# Fitting a nanobody to a FixH family protein

An arginine sits in a loop of our target, a FixH family protein from Actinomycetota, offering a positive charge beside a patch of methionines and alanines. Facing it is a nanobody of 122 residues, with three binding loops, CDR1 to CDR3, on a supporting framework. Every structure and binding effect we discuss is predicted from modelled interfaces, and none is measured.

Here is the target: MVVSEPDPAYDVELQDIPSTRVIAYRLAVTRNGEPVTGAQVCLSADMTGMSAMGVTDDAVEVDTGIYEVAVRFAMAGPWDGTVLVSEGGAEPIAVPLSFDVSR

And here is the starting nanobody: QVQLQESGGGLVQAGGSLRLSCAASGTTYSIYVMGWYRQAPGKERELVAGIFSDGSAHYADSVKGRFTISRDNAKNTVYLQMNSLKPEDTAVYYCAVVVEDPVTGDPVGDYWGQGTQVTVSS

Computed backbone of the complex, before any changes:
């Protein structure tokens, strides 16, 4: 995963409840409140305090500004993620995303 | 439904060792990952160690070098060898397993034991 510069104009919202039972997750990506379409989007995440349990996937846009990843969270607990967003081949920006994975 | 049988907890002096065991039974699902969580009084539950079916093991930073997780797939049993124990390791330790459909590989869910107390005195 390439380390990228943050950009506060971008926001990412995880639209599904993360759990060990679900593998498809929707990410709503906006810039200044407007949906970001046609971007390259990647999620990478690890359990907090446990770097070797990580997941990563390149998203597919499934609706305007809504990107779906297929990842398996191996165990329940807190996770720290980063969503990389690249528009028009530009250098990716990084959006941090923290969440709890339920049973 | 998966049944988990934990054992091996107890009271030990700092610097000592304990070995936890957890046997899983009652499932036709494949056991994808087995592991141990712990919860000290007033604190959130935290993952201590996990081990995948291929034997790859992963540890919380706070226990690396002191704890070793291992797995016997034939017995569906996970072990946690805890060496060089410290008072801050005092917690209830919970066995957990995550299972998947053996045909499709789809995640099914996770299951937890009732917990075993580990107390490390100074």
């Amino acid at each position: 995963m390439v380390v990228s510069e943050p950009d506060p104009a971008y926001d990412v919202e995880l639209q599904d409840i993360p759990s060990t039972r679900v593998i498809a997750y929707r990410l709503a990506v906006t810039r200044n409140g407007e949906p970001v379409t046609g971007a390259q989007v990647c999620l990478s995440a690890d359990m907090t305090g446990m770097s070797a349990m990580g997941v990563t996937d390149d998203a597919v846009e499934v609706d305007t500004g809504i990107y779906e990843v297929a990842v398996r969270f191996a165990m329940a607990g807190p996770w720290d993620g980063t969503v990389l967003v690249s528009e028009g081949g530009a250098e990716p920006i990084a959006v941090p995303l923290s969440f709890d994975v339920s049973r | 439904q998966v049944q988990l049988q934990e054992s091996g907890g107890g009271l030990v002096q700092a610097g000592g060792s304990l070995r936890l065991s957890c046997a899983a039974s009652g499932t036709t699902y494949s056991i994808y990952v087995m592991g141990w969580y712990r919860q000290a009084p007033g604190k959130e539950r935290e993952l201590v160690a996990g081990i995948f079916s291929d034997g790859s093991a992963h540890y919380a930073d706070s226990v690396k070098g002191r704890f070793t997780i291992s797995r016997d797939n034939a017995k569906n049993t996970v072990y946690l060898q805890m060496n060089s124990l410290k008072p801050e390791d005092t917690a209830v330790y919970y066995c957990a397993v995550v299972v998947e459909d053996p045909v499709t590989g789809d995640p099914v869910g996770d299951y937890w034991g009732q917990g075993t107390q580990v107390t490390v005195s100074s």

We number sequentially along each chain, without an antibody scheme. The arginine is the target's Arg72, and at the outset it meets the binder's Tyr32, Glu100 and Gly105. The binder's framework covers the target's Met47, Met50 and Met75.

## 1. Positions 108 and 110

Threonines in place of Val108 and Asp110, both in CDR3, are predicted to shift binding unfavorably. Val108 only grazes the target's Arg21, while Asp110 packs against the target's Arg103 and forms a salt bridge with it. The variant has no reliable pose, and we cannot separate the two mutations, so we keep the starting design.

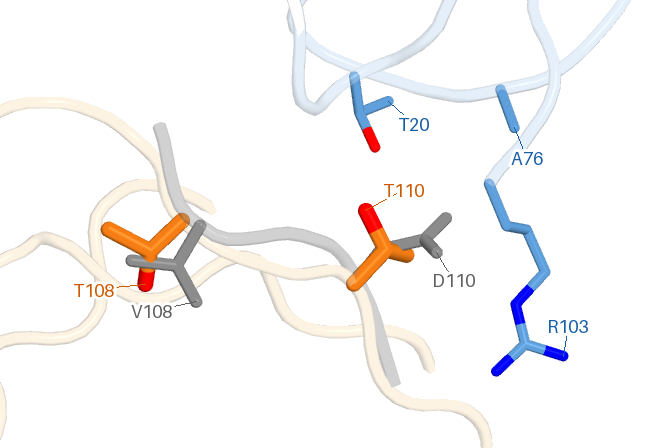
Threonines in place of Val108 and Asp110, laid onto the earlier pose near the target's Thr20, Ala76 and Arg103, with old side chains gray, new ones orange and target residues blue. Here and below, any dashes link polar atoms that lie close in one sampled model; the text goes by what most predictions agree on, which may be fewer bonds.

## 2. Position 58

With alanine in place of His58 in CDR2, predicted affinity goes up. The histidine packs on the target's Ala52 and Met53 and hydrogen-bonds to that alanine's backbone. The new side chain keeps only the packing, so a small nonpolar group may simply fit better. Elsewhere, the binder's Pro107 and Asp110 reach the target's Thr20, and the salt bridge to its Arg103 disappears. This becomes the running best.

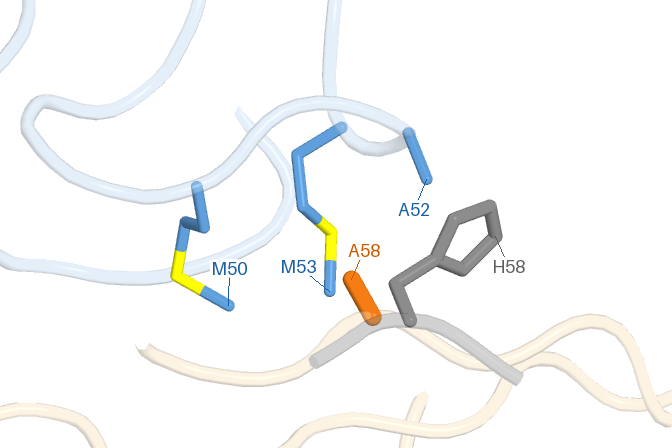
Alanine in place of His58, with the target's Met50, Ala52 and Met53.

## 3. Position 32

For aspartate in place of Tyr32 in CDR1, the model reports severely impaired binding. The tyrosine lies against the target's Arg72 and Ala74; with aspartate, no dependable pose emerges. An acid near an arginine sounds attractive, but it probably cannot replace the ring's broad packing surface. Tyrosine stays.

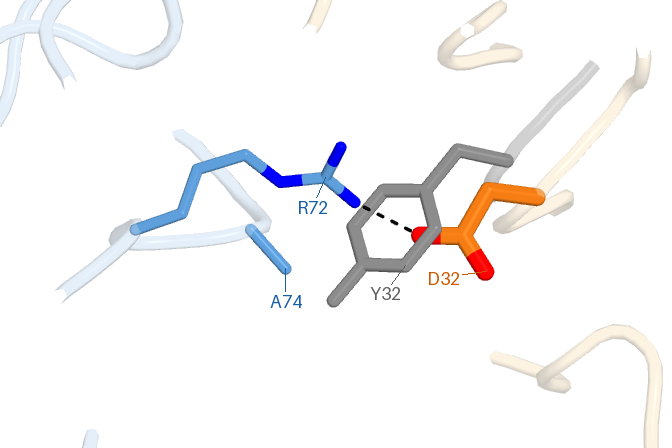
Aspartate in place of Tyr32, with the target's Arg72 and Ala74.

## 4. Position 105

Glutamine in place of Gly105 in CDR3 leaves predicted binding about where it was. Both residues hydrogen-bond to the target's Arg72 through their own backbone, which needs no particular side chain. We keep glycine.

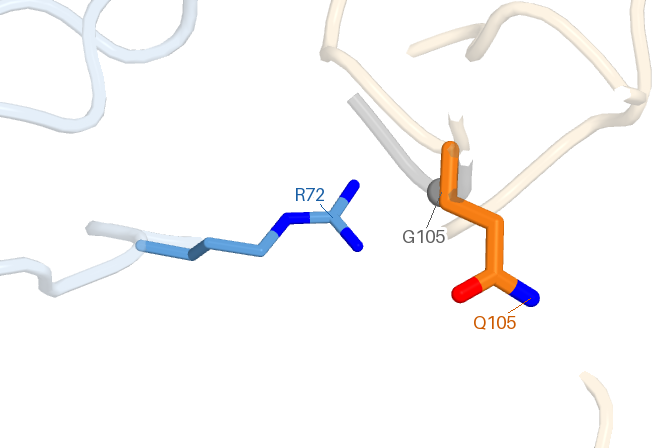
Glutamine in place of Gly105, with the target's Arg72.

## 5. Position 35

With serine in place of Gly35 in CDR1, computed affinity falls. Glycine brushes the target's Met75, whereas serine makes no lasting contact. The binder's Val33 and Tyr37 stop packing on that methionine, and its Ala58 leaves the target's Ala52, although the salt bridge to the target's Arg103 returns. Even a small polar addition seems to disturb this nonpolar patch, and we set it aside.

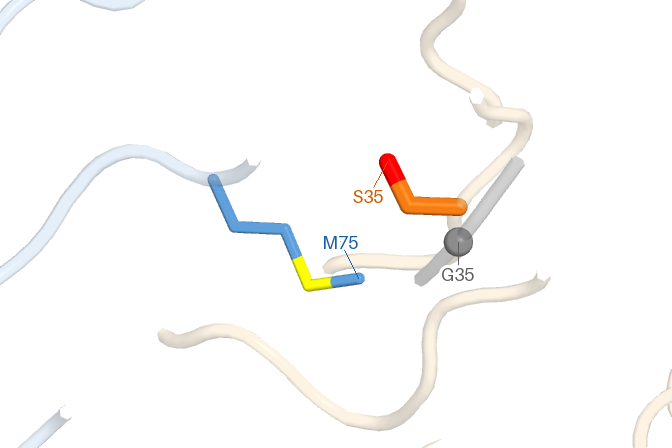
Serine in place of Gly35, with the target's Met75.

## 6. Position 105

The prediction for glutamate in place of Gly105 is essentially unaltered binding. The backbone hydrogen bond to the target's Arg72 persists, but the acid forms no salt bridge. Being near an arginine is apparently not enough, and glycine again stays.

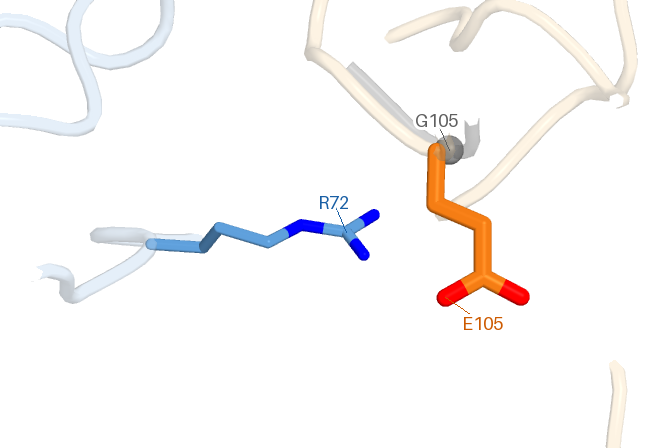
Glutamate in place of Gly105, with the target's Arg72.

## 7. Position 107

Serine in place of Pro107 shifts predicted binding sharply for the worse. This CDR3 proline rests on the target's Thr20, Arg21, Ile23 and Arg72, and the serine variant cannot be placed with confidence. Proline offers a nonpolar ring and a constrained backbone, and either could matter. We retain it.

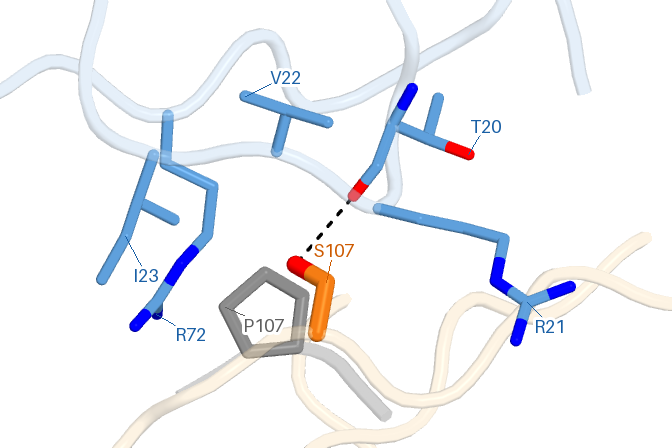
Serine in place of Pro107, with the target's Thr20, Arg21, Val22, Ile23 and Arg72.

## 8. Positions 32 and 57

With aspartate in place of Tyr32 and methionine in place of Ala57, expected affinity drops steeply. Ala57, in CDR2, scarcely reaches the target's Ala52, while Tyr32 packs on the target's Arg72 and Ala74. No trustworthy pose remains. The aspartate does this alone, so we learn only that methionine does not rescue it. Neither is kept.

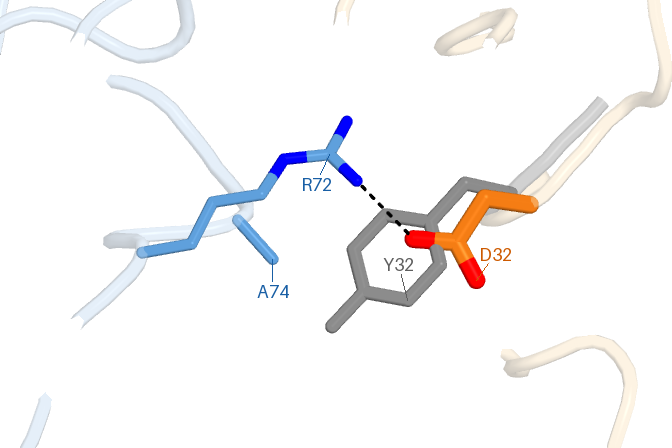
Aspartate in place of Tyr32, with the target's Arg72 and Ala74.

## 9. Position 100

For aspartate in place of Glu100 in CDR3, the model reports improved binding. Both acids form a salt bridge with the target's Arg72. Meanwhile, the binder's Gly105 loses its bond to that arginine, and its Pro107 and Asp110 let go of the target's Thr20. The contacts do not explain the gain, though a shorter acid may give up less flexibility on pairing. Asp100 joins the running best.

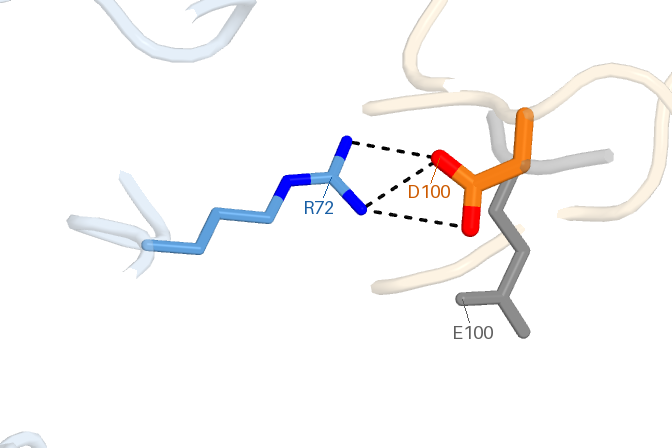
Aspartate in place of Glu100, with the target's Arg72.

## 10. Positions 58 and 100

Methionine in place of Ala58, together with valine in place of Asp100, moves predicted binding unfavorably. The methionine still packs on the target's Met53 but trades its Ala52 for its Met50. Valine loses the salt bridge to the target's Arg72 and finds no stable contact, though the binder's Gly105 and Val108 gain backbone hydrogen bonds. The missing charge is a plausible cause, but the mutations come together, and we drop both.

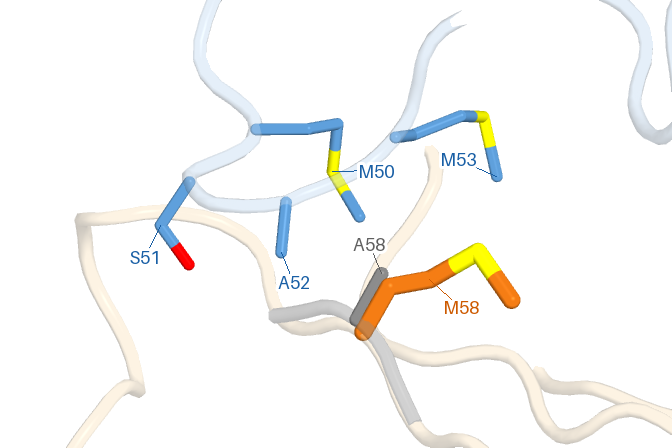
Methionine in place of Ala58, with the target's Met50, Ser51, Ala52 and Met53.

## 11. Position 100

With isoleucine in place of Asp100, computed affinity goes down. Isoleucine packs on the target's Arg72 but cannot pair with its charge, and the binder's Pro107 and Asp110 regain the target's Thr20 without making up the difference. This single mutation suggests that the charge pair matters, so aspartate stays.

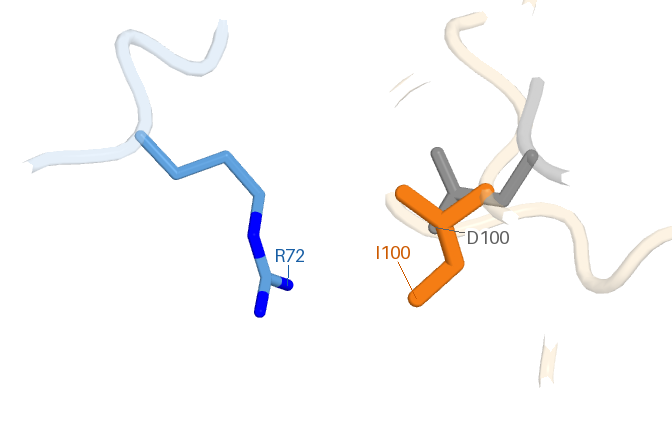
Isoleucine in place of Asp100, with the target's Arg72.

## 12. Position 110

The prediction for glutamate in place of Asp110 is improved binding. Both pack on the target's Arg103, but glutamate also hydrogen-bonds to the backbone of the target's Ala76. Its extra length probably supplies the reach. Although the binder's Val33 slips off the target's Ala74, we carry Glu110 forward.

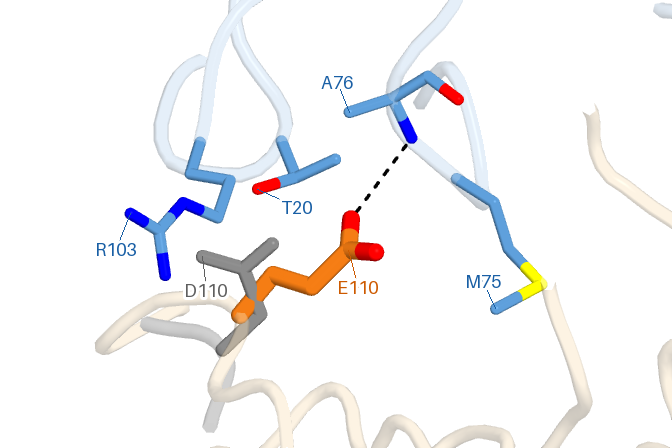
Glutamate in place of Asp110, with the target's Thr20, Met75, Ala76 and Arg103.

## 13. Positions 99 and 107

Glutamine in place of Val99 and aspartate in place of Pro107, introduced into the running best, shift modelled binding strongly for the worse. Val99, in CDR3, only skims the target's Arg72, while the proline packs on its Arg21, Ile23 and Arg72. The variant has no convincing pose. Losing proline is the likelier cause, given step 7, but this pair cannot prove it. Both are discarded.

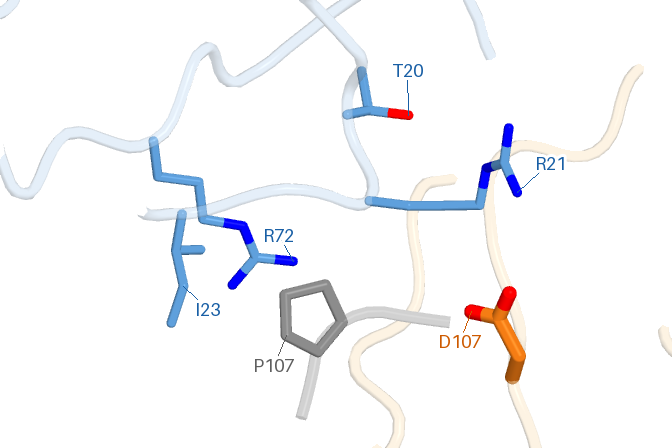
Aspartate in place of Pro107, laid onto the earlier pose near the target's Thr20, Arg21, Ile23 and Arg72.

## 14. Positions 30, 32 and 100

With glycine in place of Ser30, tryptophan in place of Tyr32 and valine in place of Asp100, predicted affinity plunges. Ser30, in CDR1, has no regular partner, but the other two both hold the target's Arg72, by packing and by charge. With both replaced the pose is uncertain, and we cannot say whether tryptophan alone would be tolerated. The running best stands.

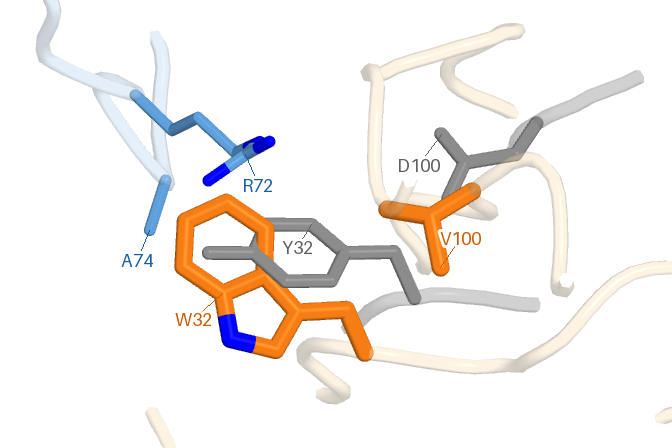
Tryptophan in place of Tyr32 and valine in place of Asp100, with the target's Arg72 and Ala74.

## 15. Positions 59, 106 and 110

For threonine in place of Tyr59, isoleucine in place of Asp106 and glutamine in place of Glu110, the model reports improved binding. In CDR2, Tyr59 grazes the target's Gly49, Met50 and Ser51, and threonine only the methionine. Position 106, in CDR3, has no consistent contact either way. Glutamine keeps the bond to the target's Ala76 and the packing on its Arg103, and adds backbone hydrogen bonds with its Thr20 and Arg103. A charge at 110 thus appears dispensable, though no single mutation can take the credit. We keep all three.

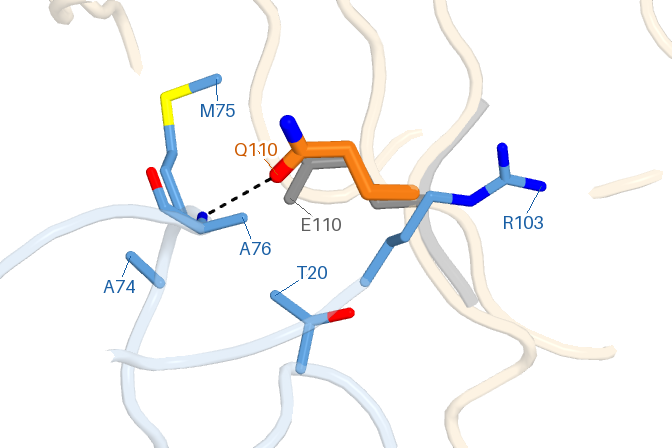
Glutamine in place of Glu110, with the target's Thr20, Ala74, Met75, Ala76 and Arg103.

## 16. Positions 34 and 50

Tryptophan in place of Met34 in CDR1, with alanine in place of Gly50 in CDR2, shifts predicted binding favorably. The tryptophan, like its predecessor, hardly touches the target's Met75. Alanine turns glycine's glancing contact with the target's Met53 into packing, and the binder's Val98 now settles on the target's Met75. A snugger nonpolar fit may explain the gain, though we cannot divide it between the mutations. Both are carried forward.

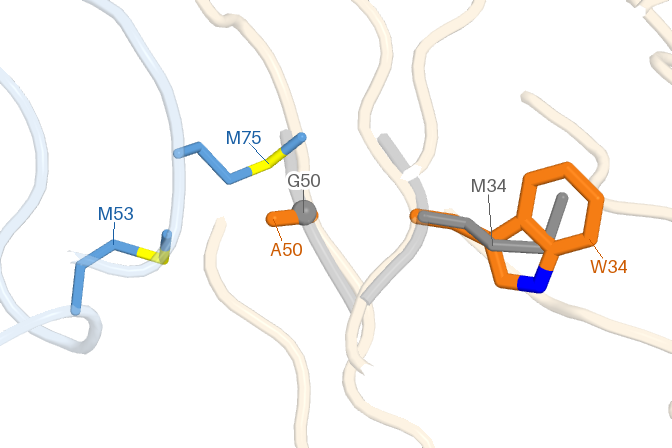
Tryptophan in place of Met34 and alanine in place of Gly50, with the target's Met53 and Met75.

## What this target wants

The best design overall comes from step 16 and carries Trp34, Ala50, Ala58, Thr59, Asp100, Ile106 and Gln110. It is predicted to bind far better than the start, with a confidently modelled interface.

Its sequence is: QVQLQESGGGLVQAGGSLRLSCAASGTTYSIYVWGWYRQAPGKERELVAAIFSDGSAATADSVKGRFTISRDNAKNTVYLQMNSLKPEDTAVYYCAVVVDDPVTGIPVGQYWGQGTQVTVSS

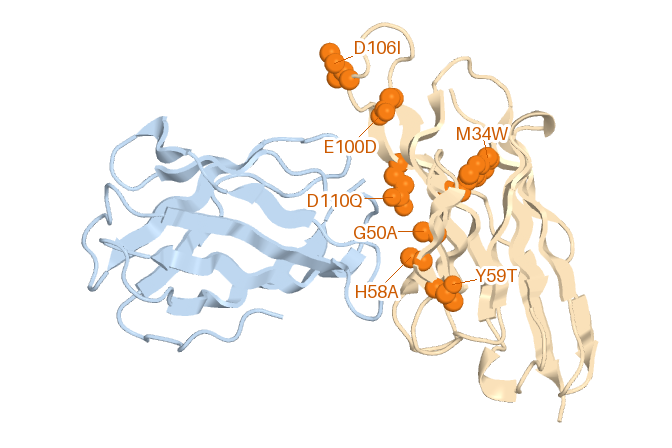
The whole final complex, with the target pale blue, the binder pale orange and side chains that differ from the start as orange spheres.

Around the target's Arg72, the predictions favor a binder with tyrosine at 32, a short acid at 100 and proline at 107, which also covers the target's Arg21 and Ile23. At binder position 110, they favor a longer polar side chain, glutamate or glutamine, that reaches the backbone of the target's Ala76.

Against the target's methionines, they favor a close nonpolar fit, with alanine at binder position 58 and perhaps at 50. The binder's Val33, Tyr37, Leu47, Phe52 and Val98 also pack here, while its Asp61 bonds backbone to backbone with the target's Gly49 and its Trp112 rests on the target's Arg103, though none of these is tested by mutation.

In the binder, the predictions argue against aspartate at 32, serine at 35, a hydrophobic replacement for the acid at 100, and giving up the proline at 107.